The target is a DUF1795 domain-containing protein from Enterobacteriaceae.

Target sequence: MNYITHEGTLTLPGCDGFVDETVNILKLPQHQASLVISRARLSEGLLPDVYLSRQIAKLKKDTRHFLSSEPVPVMLGDIPALELSCSFEKQNVKIYQQLLCTQQTPALLVLSFTRLAPLDEAATQWWQQVKASFASRQA

Starting minibinder sequence: GKVHLSPAELERRAFELFRDDLALAFFLVAVLGDKGLSVEELAAFLREEAKTNSSIRAEAERFGDAYIEAFARMLHRNLYEQ

A model of the two together, with the target as the first chain:
């Protein structure tokens, strides 16, 4: 099977599958933002909306001035996903975040677009273009 | 009970927390990603963060400051060395 990275492709001979535990961290200074891509492995019967609710509960517990929208259905390219926006304060820093997770189980792709300032029009349009650009690999 | 873990095992636990605690990971990347801090400076930041992050606090109570130091090394690698 093939494993594709930003730098290139490896062939993994004789492998039937693998667990990808990579966290991708993209620093985007011209947008005053970071994009973090992670993977969540849900245990039996755990649904993506419950996963997000648990993350939000922890955020609210561990931060100050926490605000969150309700999750809304969106598309990551052609993949169904849930997205919410939140803001909070931690160590006197105000954080503004778009959290997105795919609705495919048991392995979720999780994206976070995070800024130290509220989303302006340009950042919002940029983020929409990024989400629209996602193309899942052909199985 | 009392558990002894190697520095490598503690770094693995810290990475798993970083991967799984989205608010923490995103906060650390947003605030520290451009700073170029030393491992010791990152450890100091994480000791302060442990006062409010319940998961970091629980690990530090269980494994001591060695956990914070391992977290700092993992974070330095992920923010500055790749």

All structures and binding effects described here are computed predictions rather than measurements.

Round 1 changes the binder's phenylalanine 15 to leucine and phenylalanine 27 to glutamine. Phe15 rests against target Val23, and Phe27 against target Lys90, Gln91 and Ile95. Which is predicted to bind more tightly, this variant or the start?

Result: Neither; they look equivalent, so the start remains the current lead. Leu15 makes no lasting contact, while Gln27 meets target Leu59, Thr63 and Phe88 and hydrogen-bonds to Lys90. Gains may offset losses.

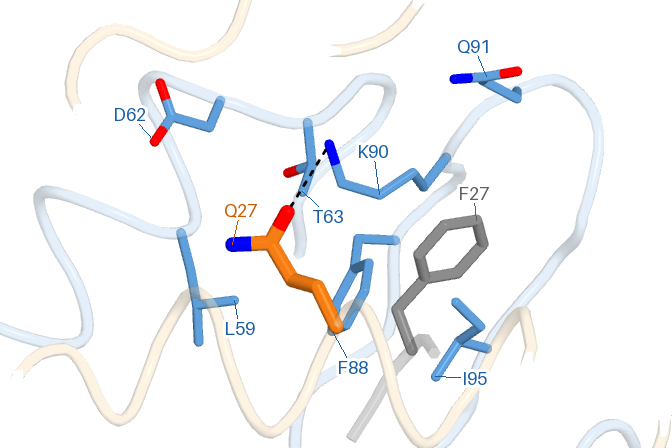
Phenylalanine 27 to glutamine, with the old side chain gray, the new one orange, and target residues including Phe88 and Lys90 blue. These views use one predicted model apiece and draw its polar contacts as dashes; the text follows the consensus of the predictions, so the two can differ.

Round 2 pairs phenylalanine 15 to leucine with alanine 30 to valine. Phe15 contacts target Val23; Ala30 grazes target Ser34, Ile95, Thr114 and Leu116. Is the pair favorable or unfavorable for predicted binding?

Result: Unfavorable, and no reliable complex emerges. Since Leu15 is tolerated in round 1, suspicion falls on crowding by Val30.

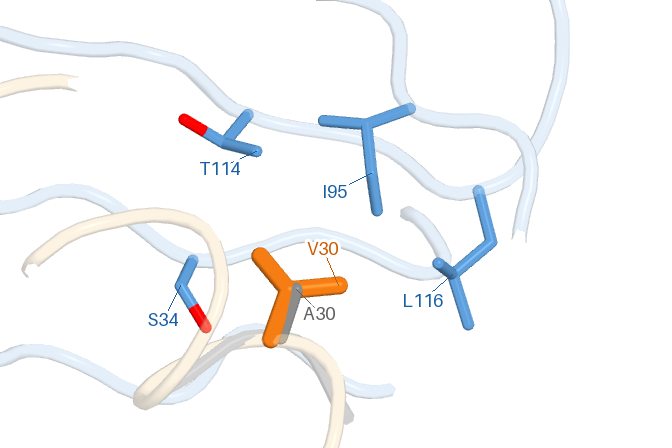
Alanine 30 to valine, beside target Ser34, Ile95, Thr114 and Leu116.

Round 3 changes leucine 22 to methionine and glutamate 49 to lysine. Leu22 touches target Gln55 and Val110; Glu49 salt-bridges to target Lys90 and hydrogen-bonds to Gln91. Can I order this variant without expecting weaker binding?

Result: No, predicted binding drops, and the binder's placement is uncertain. Lys49 may repel target Lys90, though methionine could also contribute.

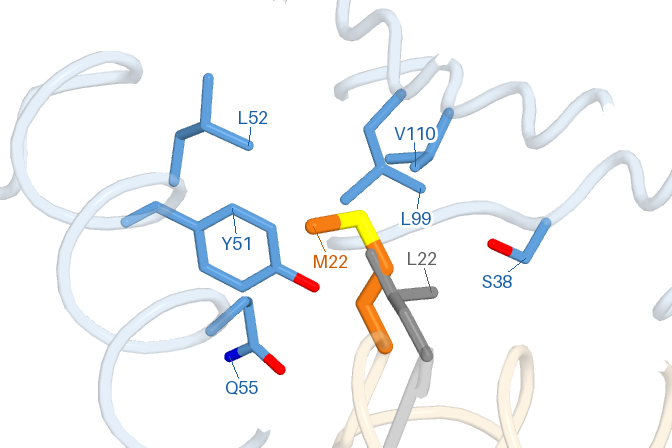
Leucine 22 to methionine, near target Tyr51, Gln55 and Val110.

Round 4 changes valine 29 to tyrosine and glutamate 48 to histidine. Val29 sits against target Ile25 and Val36, and Glu48 against target Gln91. True or false: these mutations would impair recognition?

Result: True, modelled recognition suffers, with no dependable binding arrangement. Tyrosine may be too large for valine's hydrophobic patch, but its effect is not isolated.

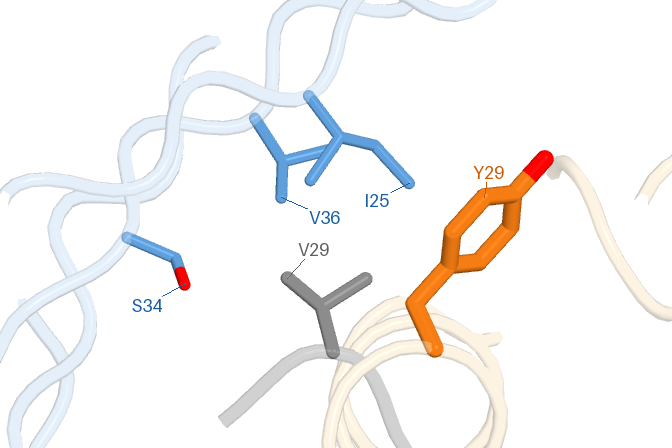
Valine 29 to tyrosine, beside target Ile25, Ser34 and Val36.

Round 5 combines alanine 30 to valine with serine 54 to tyrosine. Ala30 lightly touches target Thr114 and its neighbors; Ser54 hydrogen-bonds to target Asp62. Is predicted binding up, down or flat?

Result: Down, and the complex cannot be modelled with confidence. Crowding by Val30 or loss of serine's hydrogen bond could be responsible.

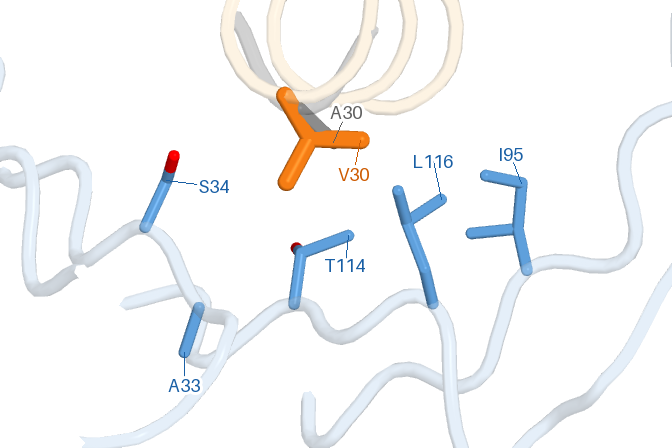
Alanine 30 to valine, with target Ala33, Ser34 and Thr114.

Round 6 changes phenylalanine 26 to tyrosine and alanine 30 to valine, both in helix 2. Phe26 lies on the target's strands at Val36, Gln97, Leu99, Ser112 and Thr114, the last of which Ala30 also brushes. Which should bind more tightly, the variant or the current lead?

Result: The current lead, by prediction; the variant finds no convincing position. Every Val30 variant has fared worse, suggesting limited room, although that mutation never appears alone.

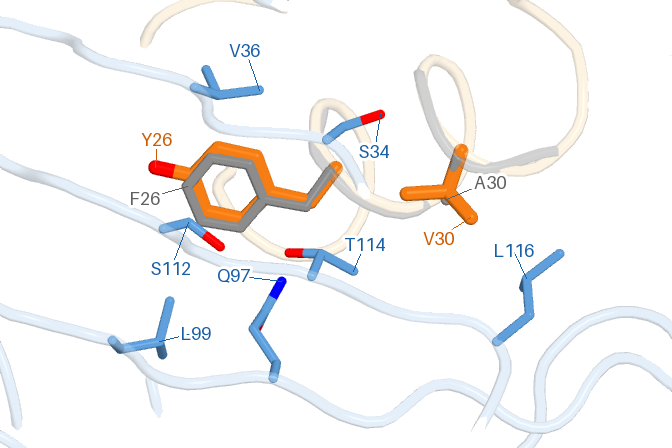
Phenylalanine 26 to tyrosine and alanine 30 to valine, facing target Val36, Gln97 and Thr114.

Round 7 changes leucine 22 to glycine and asparagine 53 to aspartate. Leu22, starting helix 2, contacts target Gln55 and Val110; Asn53, in a loop, just reaches target Asp62 and Lys90. Is this favorable or unfavorable for predicted binding?

Result: Strongly favorable, and the variant becomes the current lead. The Gly22 backbone hydrogen-bonds to target Tyr51 and Gln55. Asp53 forms salt bridges with target Lys58 and Lys90, despite the nearby negative charge of target Asp62. Removing leucine may let the backbone approach more closely, but either mutation could drive the gain.

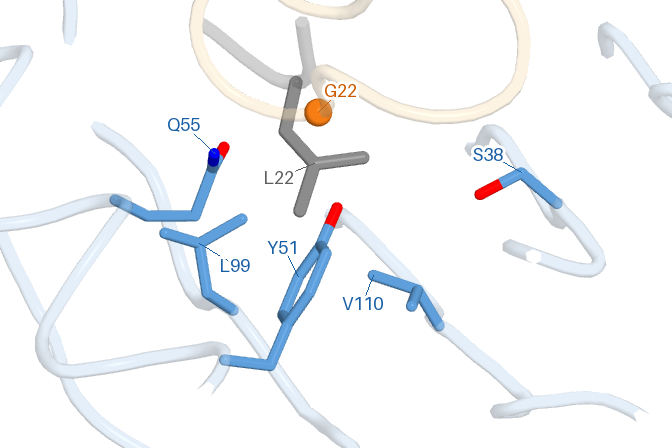
Leucine 22 to glycine, near target Tyr51, Gln55 and Val110.

Round 8 changes glycine 22 to isoleucine and aspartate 53 to valine. Gly22 bonds through its backbone to target Tyr51 and Gln55; Asp53 pairs with target Lys58 and Lys90. Can I order this without worrying about losing binding?

Result: No, predicted binding falls sharply, leaving no trustworthy model of the complex. Isoleucine probably obstructs the close approach, and valine cannot form salt bridges.

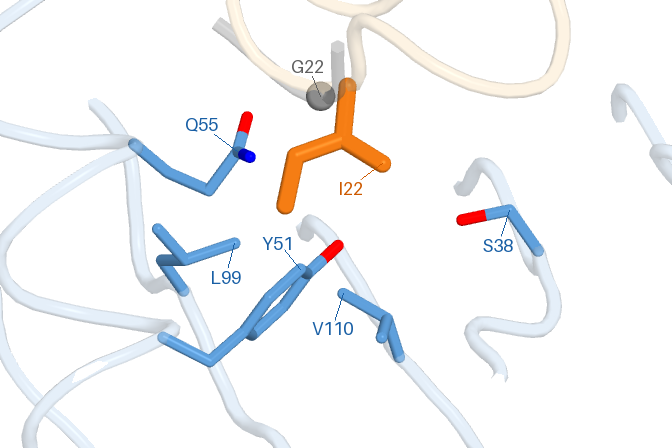
Glycine 22 to isoleucine, among target Ser38, Tyr51 and Gln55.

Round 9 changes phenylalanine 15 to arginine and glutamate 49 to tryptophan. Phe15 now touches target Glu21 and Val23; Glu49 bonds with target Lys90 and Gln91. Is it true that recognition would be impaired?

Result: True, predicted recognition weakens. Arg15 salt-bridges to target Glu21, and Trp49 leans on target Lys90 and Gln91. However, binder positions 49 and 53 both lose their salt bridges to that lysine, which may outweigh the additions.

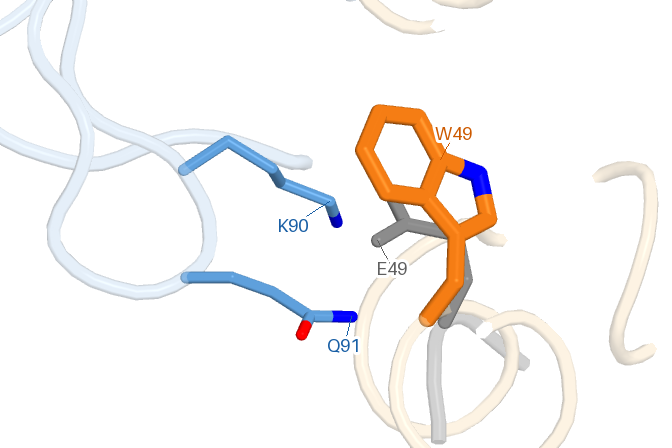
Glutamate 49 to tryptophan, beside target Lys90 and Gln91.

Round 10 changes phenylalanine 26 to glycine and phenylalanine 27 to histidine. Phe26 covers target Val36, Gln97, Leu99, Val110 and Ser112; Phe27 contacts target Lys90 and Ile95. Does predicted binding go up, go down or stay flat?

Result: Up by a wide margin, making this the current lead. Gly26 only skims the strands, while His27 keeps phenylalanine's partners and adds target Phe88. New backbone hydrogen bonds link binder Arg19, Gly22 and Ala23 to target Ser38, Ser112 and Gln97, respectively. Losing the ring at 26 plausibly seats the helix deeper, though histidine may share the credit.

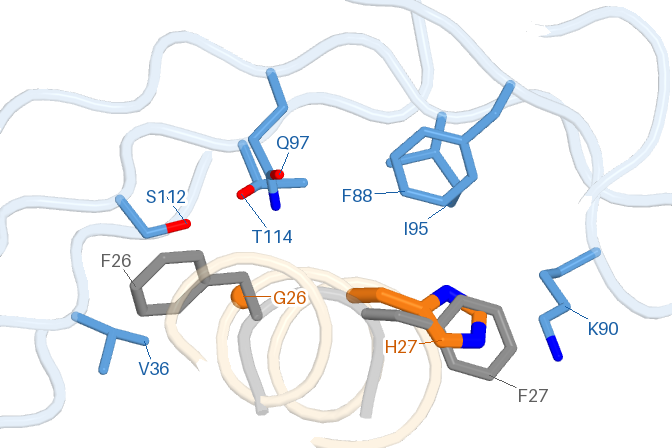
Phenylalanine 26 to glycine and phenylalanine 27 to histidine, with target Phe88, Gln97 and Ser112.

Round 11 changes glutamate 48 to serine and aspartate 53 to leucine. Glu48 touches target Gln91; Asp53 pairs with target Lys58, close to Asp62. Which is expected to bind more tightly, the variant or the current lead?

Result: The current lead, by far. Ser48 hydrogen-bonds to target Gln91, but binder Phe45 loses hold of that residue. Leu53 rests against target Asp62 and Lys90. Trading a salt bridge for a hydrophobic group among charges is probably costly.

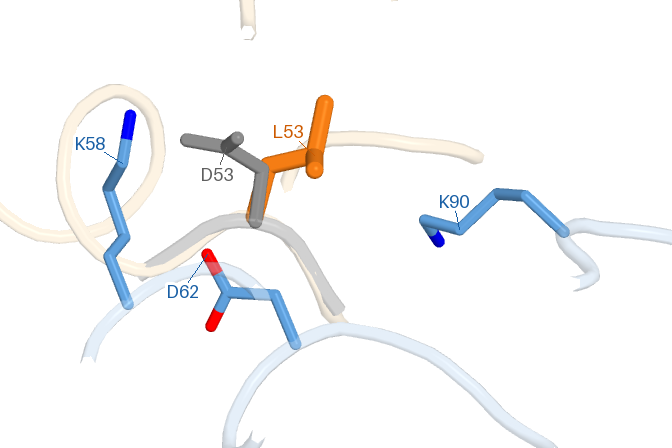
Aspartate 53 to leucine, near target Lys58, Asp62 and Lys90.

Round 12 changes alanine 23 to serine and glutamate 69 to lysine. Ala23 touches target Leu59 and makes backbone hydrogen bonds to target Gln55 and Gln97; binder Glu69 has no persistent target partner. Is this favorable or unfavorable for predicted binding?

Result: Neither; it looks neutral, and the current lead stays. Ser23 adds contact with target Leu99 and a hydrogen bond to Gln97 but loses the Gln55 bond, perhaps an even exchange.

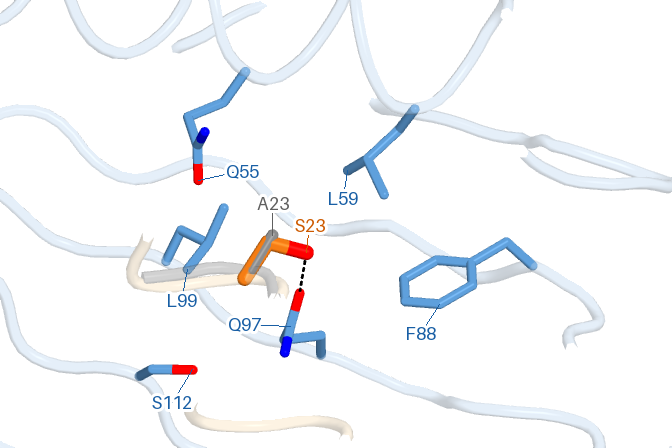
Alanine 23 to serine, among target Gln55, Leu59, Gln97 and Leu99.

Round 13 changes glycine 33 to tyrosine and glutamate 48 to threonine. Gly33 makes a backbone hydrogen bond to target Lys27; Glu48 contacts target Gln91. Can I order this variant and expect to keep binding?

Result: Yes, predicted binding holds steady, though neither mutation is carried forward. Tyr33 lies against target Ile25 and Lys27, possibly compensating for lost backbone bonds from binder positions 23, 33 and 79. Thr48 still touches target Gln91.

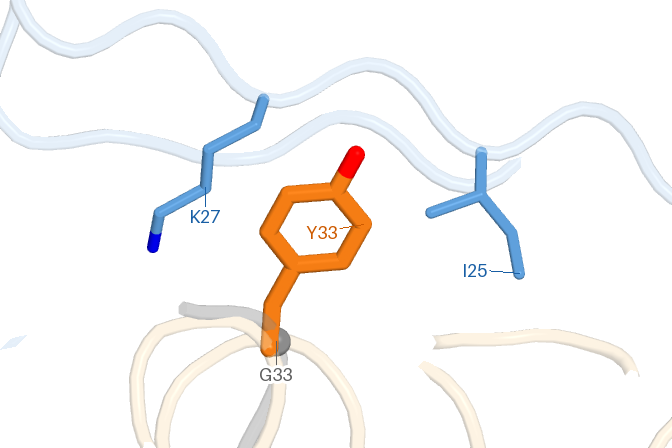
Glycine 33 to tyrosine, beside target Ile25 and Lys27.

Round 14 changes glycine 26 to threonine and aspartate 53 to glutamate. Gly26 hardly contacts the target's strands; Asp53 salt-bridges to target Lys58. True or false: recognition would be impaired?

Result: True, and the predicted loss is large. Thr26 presses on target Val36, Ser112 and Thr114 and hydrogen-bonds to the Ser112 backbone, while Glu53 pairs with target Lys58 and Lys90. These added contacts do not explain the drop. Threonine may displace the helix, since binder His27 loses target Phe88, but glutamate could also contribute.

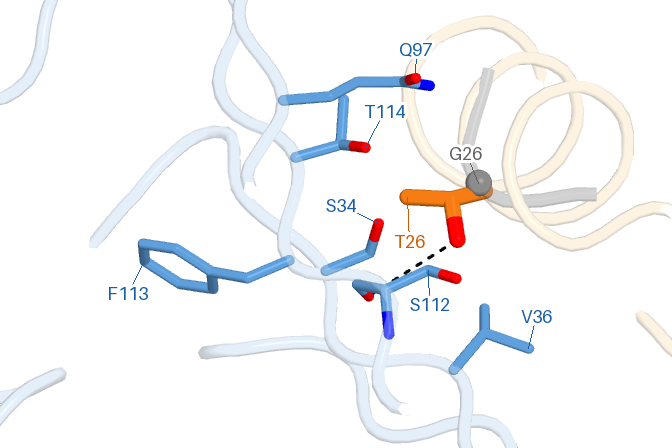
Glycine 26 to threonine, facing target Val36, Ser112 and Thr114.

Round 15 changes arginine 12 to histidine and serine 54 to threonine. Arg12 salt-bridges to target Glu21; Ser54 hydrogen-bonds to target Asp62 through backbone and side chain. Up, down or flat for predicted binding?

Result: Flat, so the current lead is kept. Thr54 preserves both bonds, presumably helped by retaining a hydroxyl, and also touches target Lys61. His12 scarcely reaches target Glu21, suggesting that this salt bridge is dispensable.

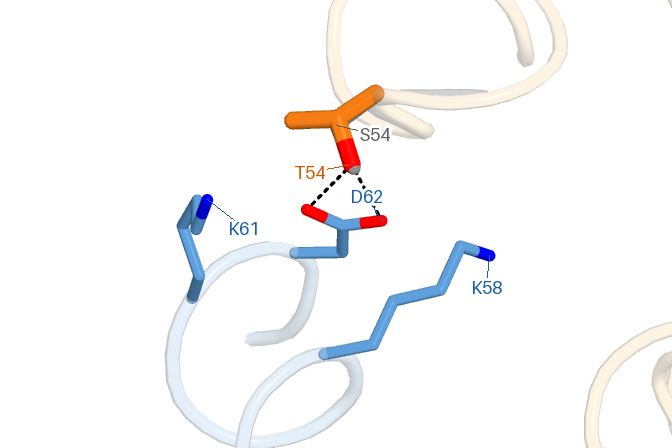
Serine 54 to threonine, near target Lys58, Lys61 and Asp62.

Round 16 changes glutamate 48 to tyrosine and threonine 52 to aspartate, both in helix 3. Glu48 touches target Gln91; Thr52 hydrogen-bonds to target Lys90. Which has the tighter predicted binding, the variant or the current lead?

Result: The current lead, by a large margin. Tyr48 still meets target Gln91, but binder Phe45 loses its backbone bond there. Asp52 gives up threonine's hydrogen bond and sits near target Asp62, where repulsion is plausible.

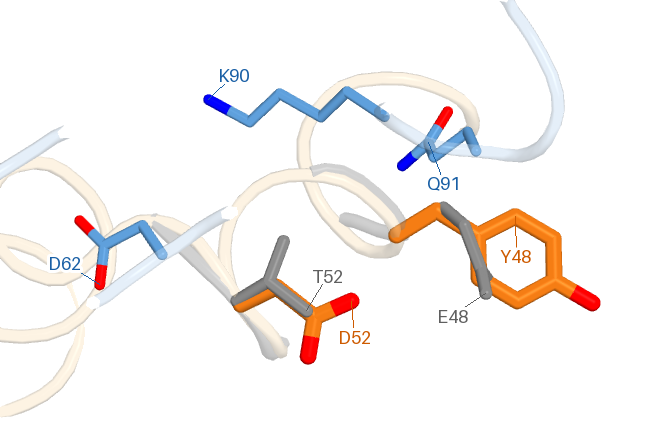
Threonine 52 to aspartate and glutamate 48 to tyrosine, with target Asp62, Lys90 and Gln91.

Round 17 changes aspartate 21 to glutamate and serine 55 to glutamate. Binder Asp21 hydrogen-bonds to target Gln55 and salt-bridges to target Lys58, which also hydrogen-bonds with binder Ser55. Is this favorable or unfavorable for predicted binding?

Result: Neither; the current lead stands. Binder Glu21 keeps the bond to target Gln55, while binder Glu55 takes over the salt bridge, so the charge pairing seems simply to move.

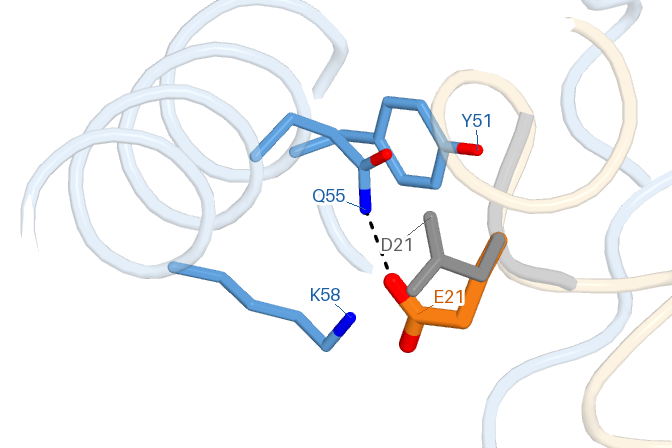
Aspartate 21 to glutamate, near target Tyr51, Gln55 and Lys58.

The best design overall comes from round 10 and is predicted to bind far better than the start. It carries leucine 22 to glycine, phenylalanine 26 to glycine, phenylalanine 27 to histidine and asparagine 53 to aspartate.

Final sequence: GKVHLSPAELERRAFELFRDDGALAGHLVAVLGDKGLSVEELAAFLREEAKTDSSIRAEAERFGDAYIEAFARMLHRNLYEQ

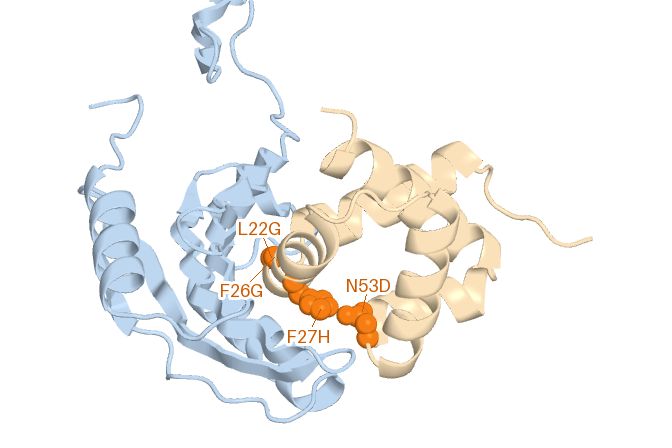
The final complex, with the target pale blue, the binder pale orange and side chains that differ from the start as orange spheres.

The predictions favor a binder whose helix 2 presents small residues to the target: glycine at 22 and 26, alanine or serine at 23, and alanine at 30. These apparently let the backbone hydrogen-bond to target Tyr51, Gln55, Gln97 and Ser112. Alongside, binder Phe15, Phe18 and Val29 cover the hydrophobic patch of target Val23, Ile25 and Val36, while binder His27 fits against target Phe88, Lys90 and Ile95.

Around this core, they favor acidic binder residues at 21, 49 and 53 facing target Lys58 and Lys90, with aspartate preferred at 53. Small hydroxyl side chains at binder positions 52 and 54 suit target Lys90 and Asp62.

They disfavor added bulk at binder positions 22, 26, 29 and 30, hydrophobic residues at 53, loss of the acid at 49, aspartate at 52 and tyrosine at 54. Because the mutations come in pairs, each single-position preference remains an inference.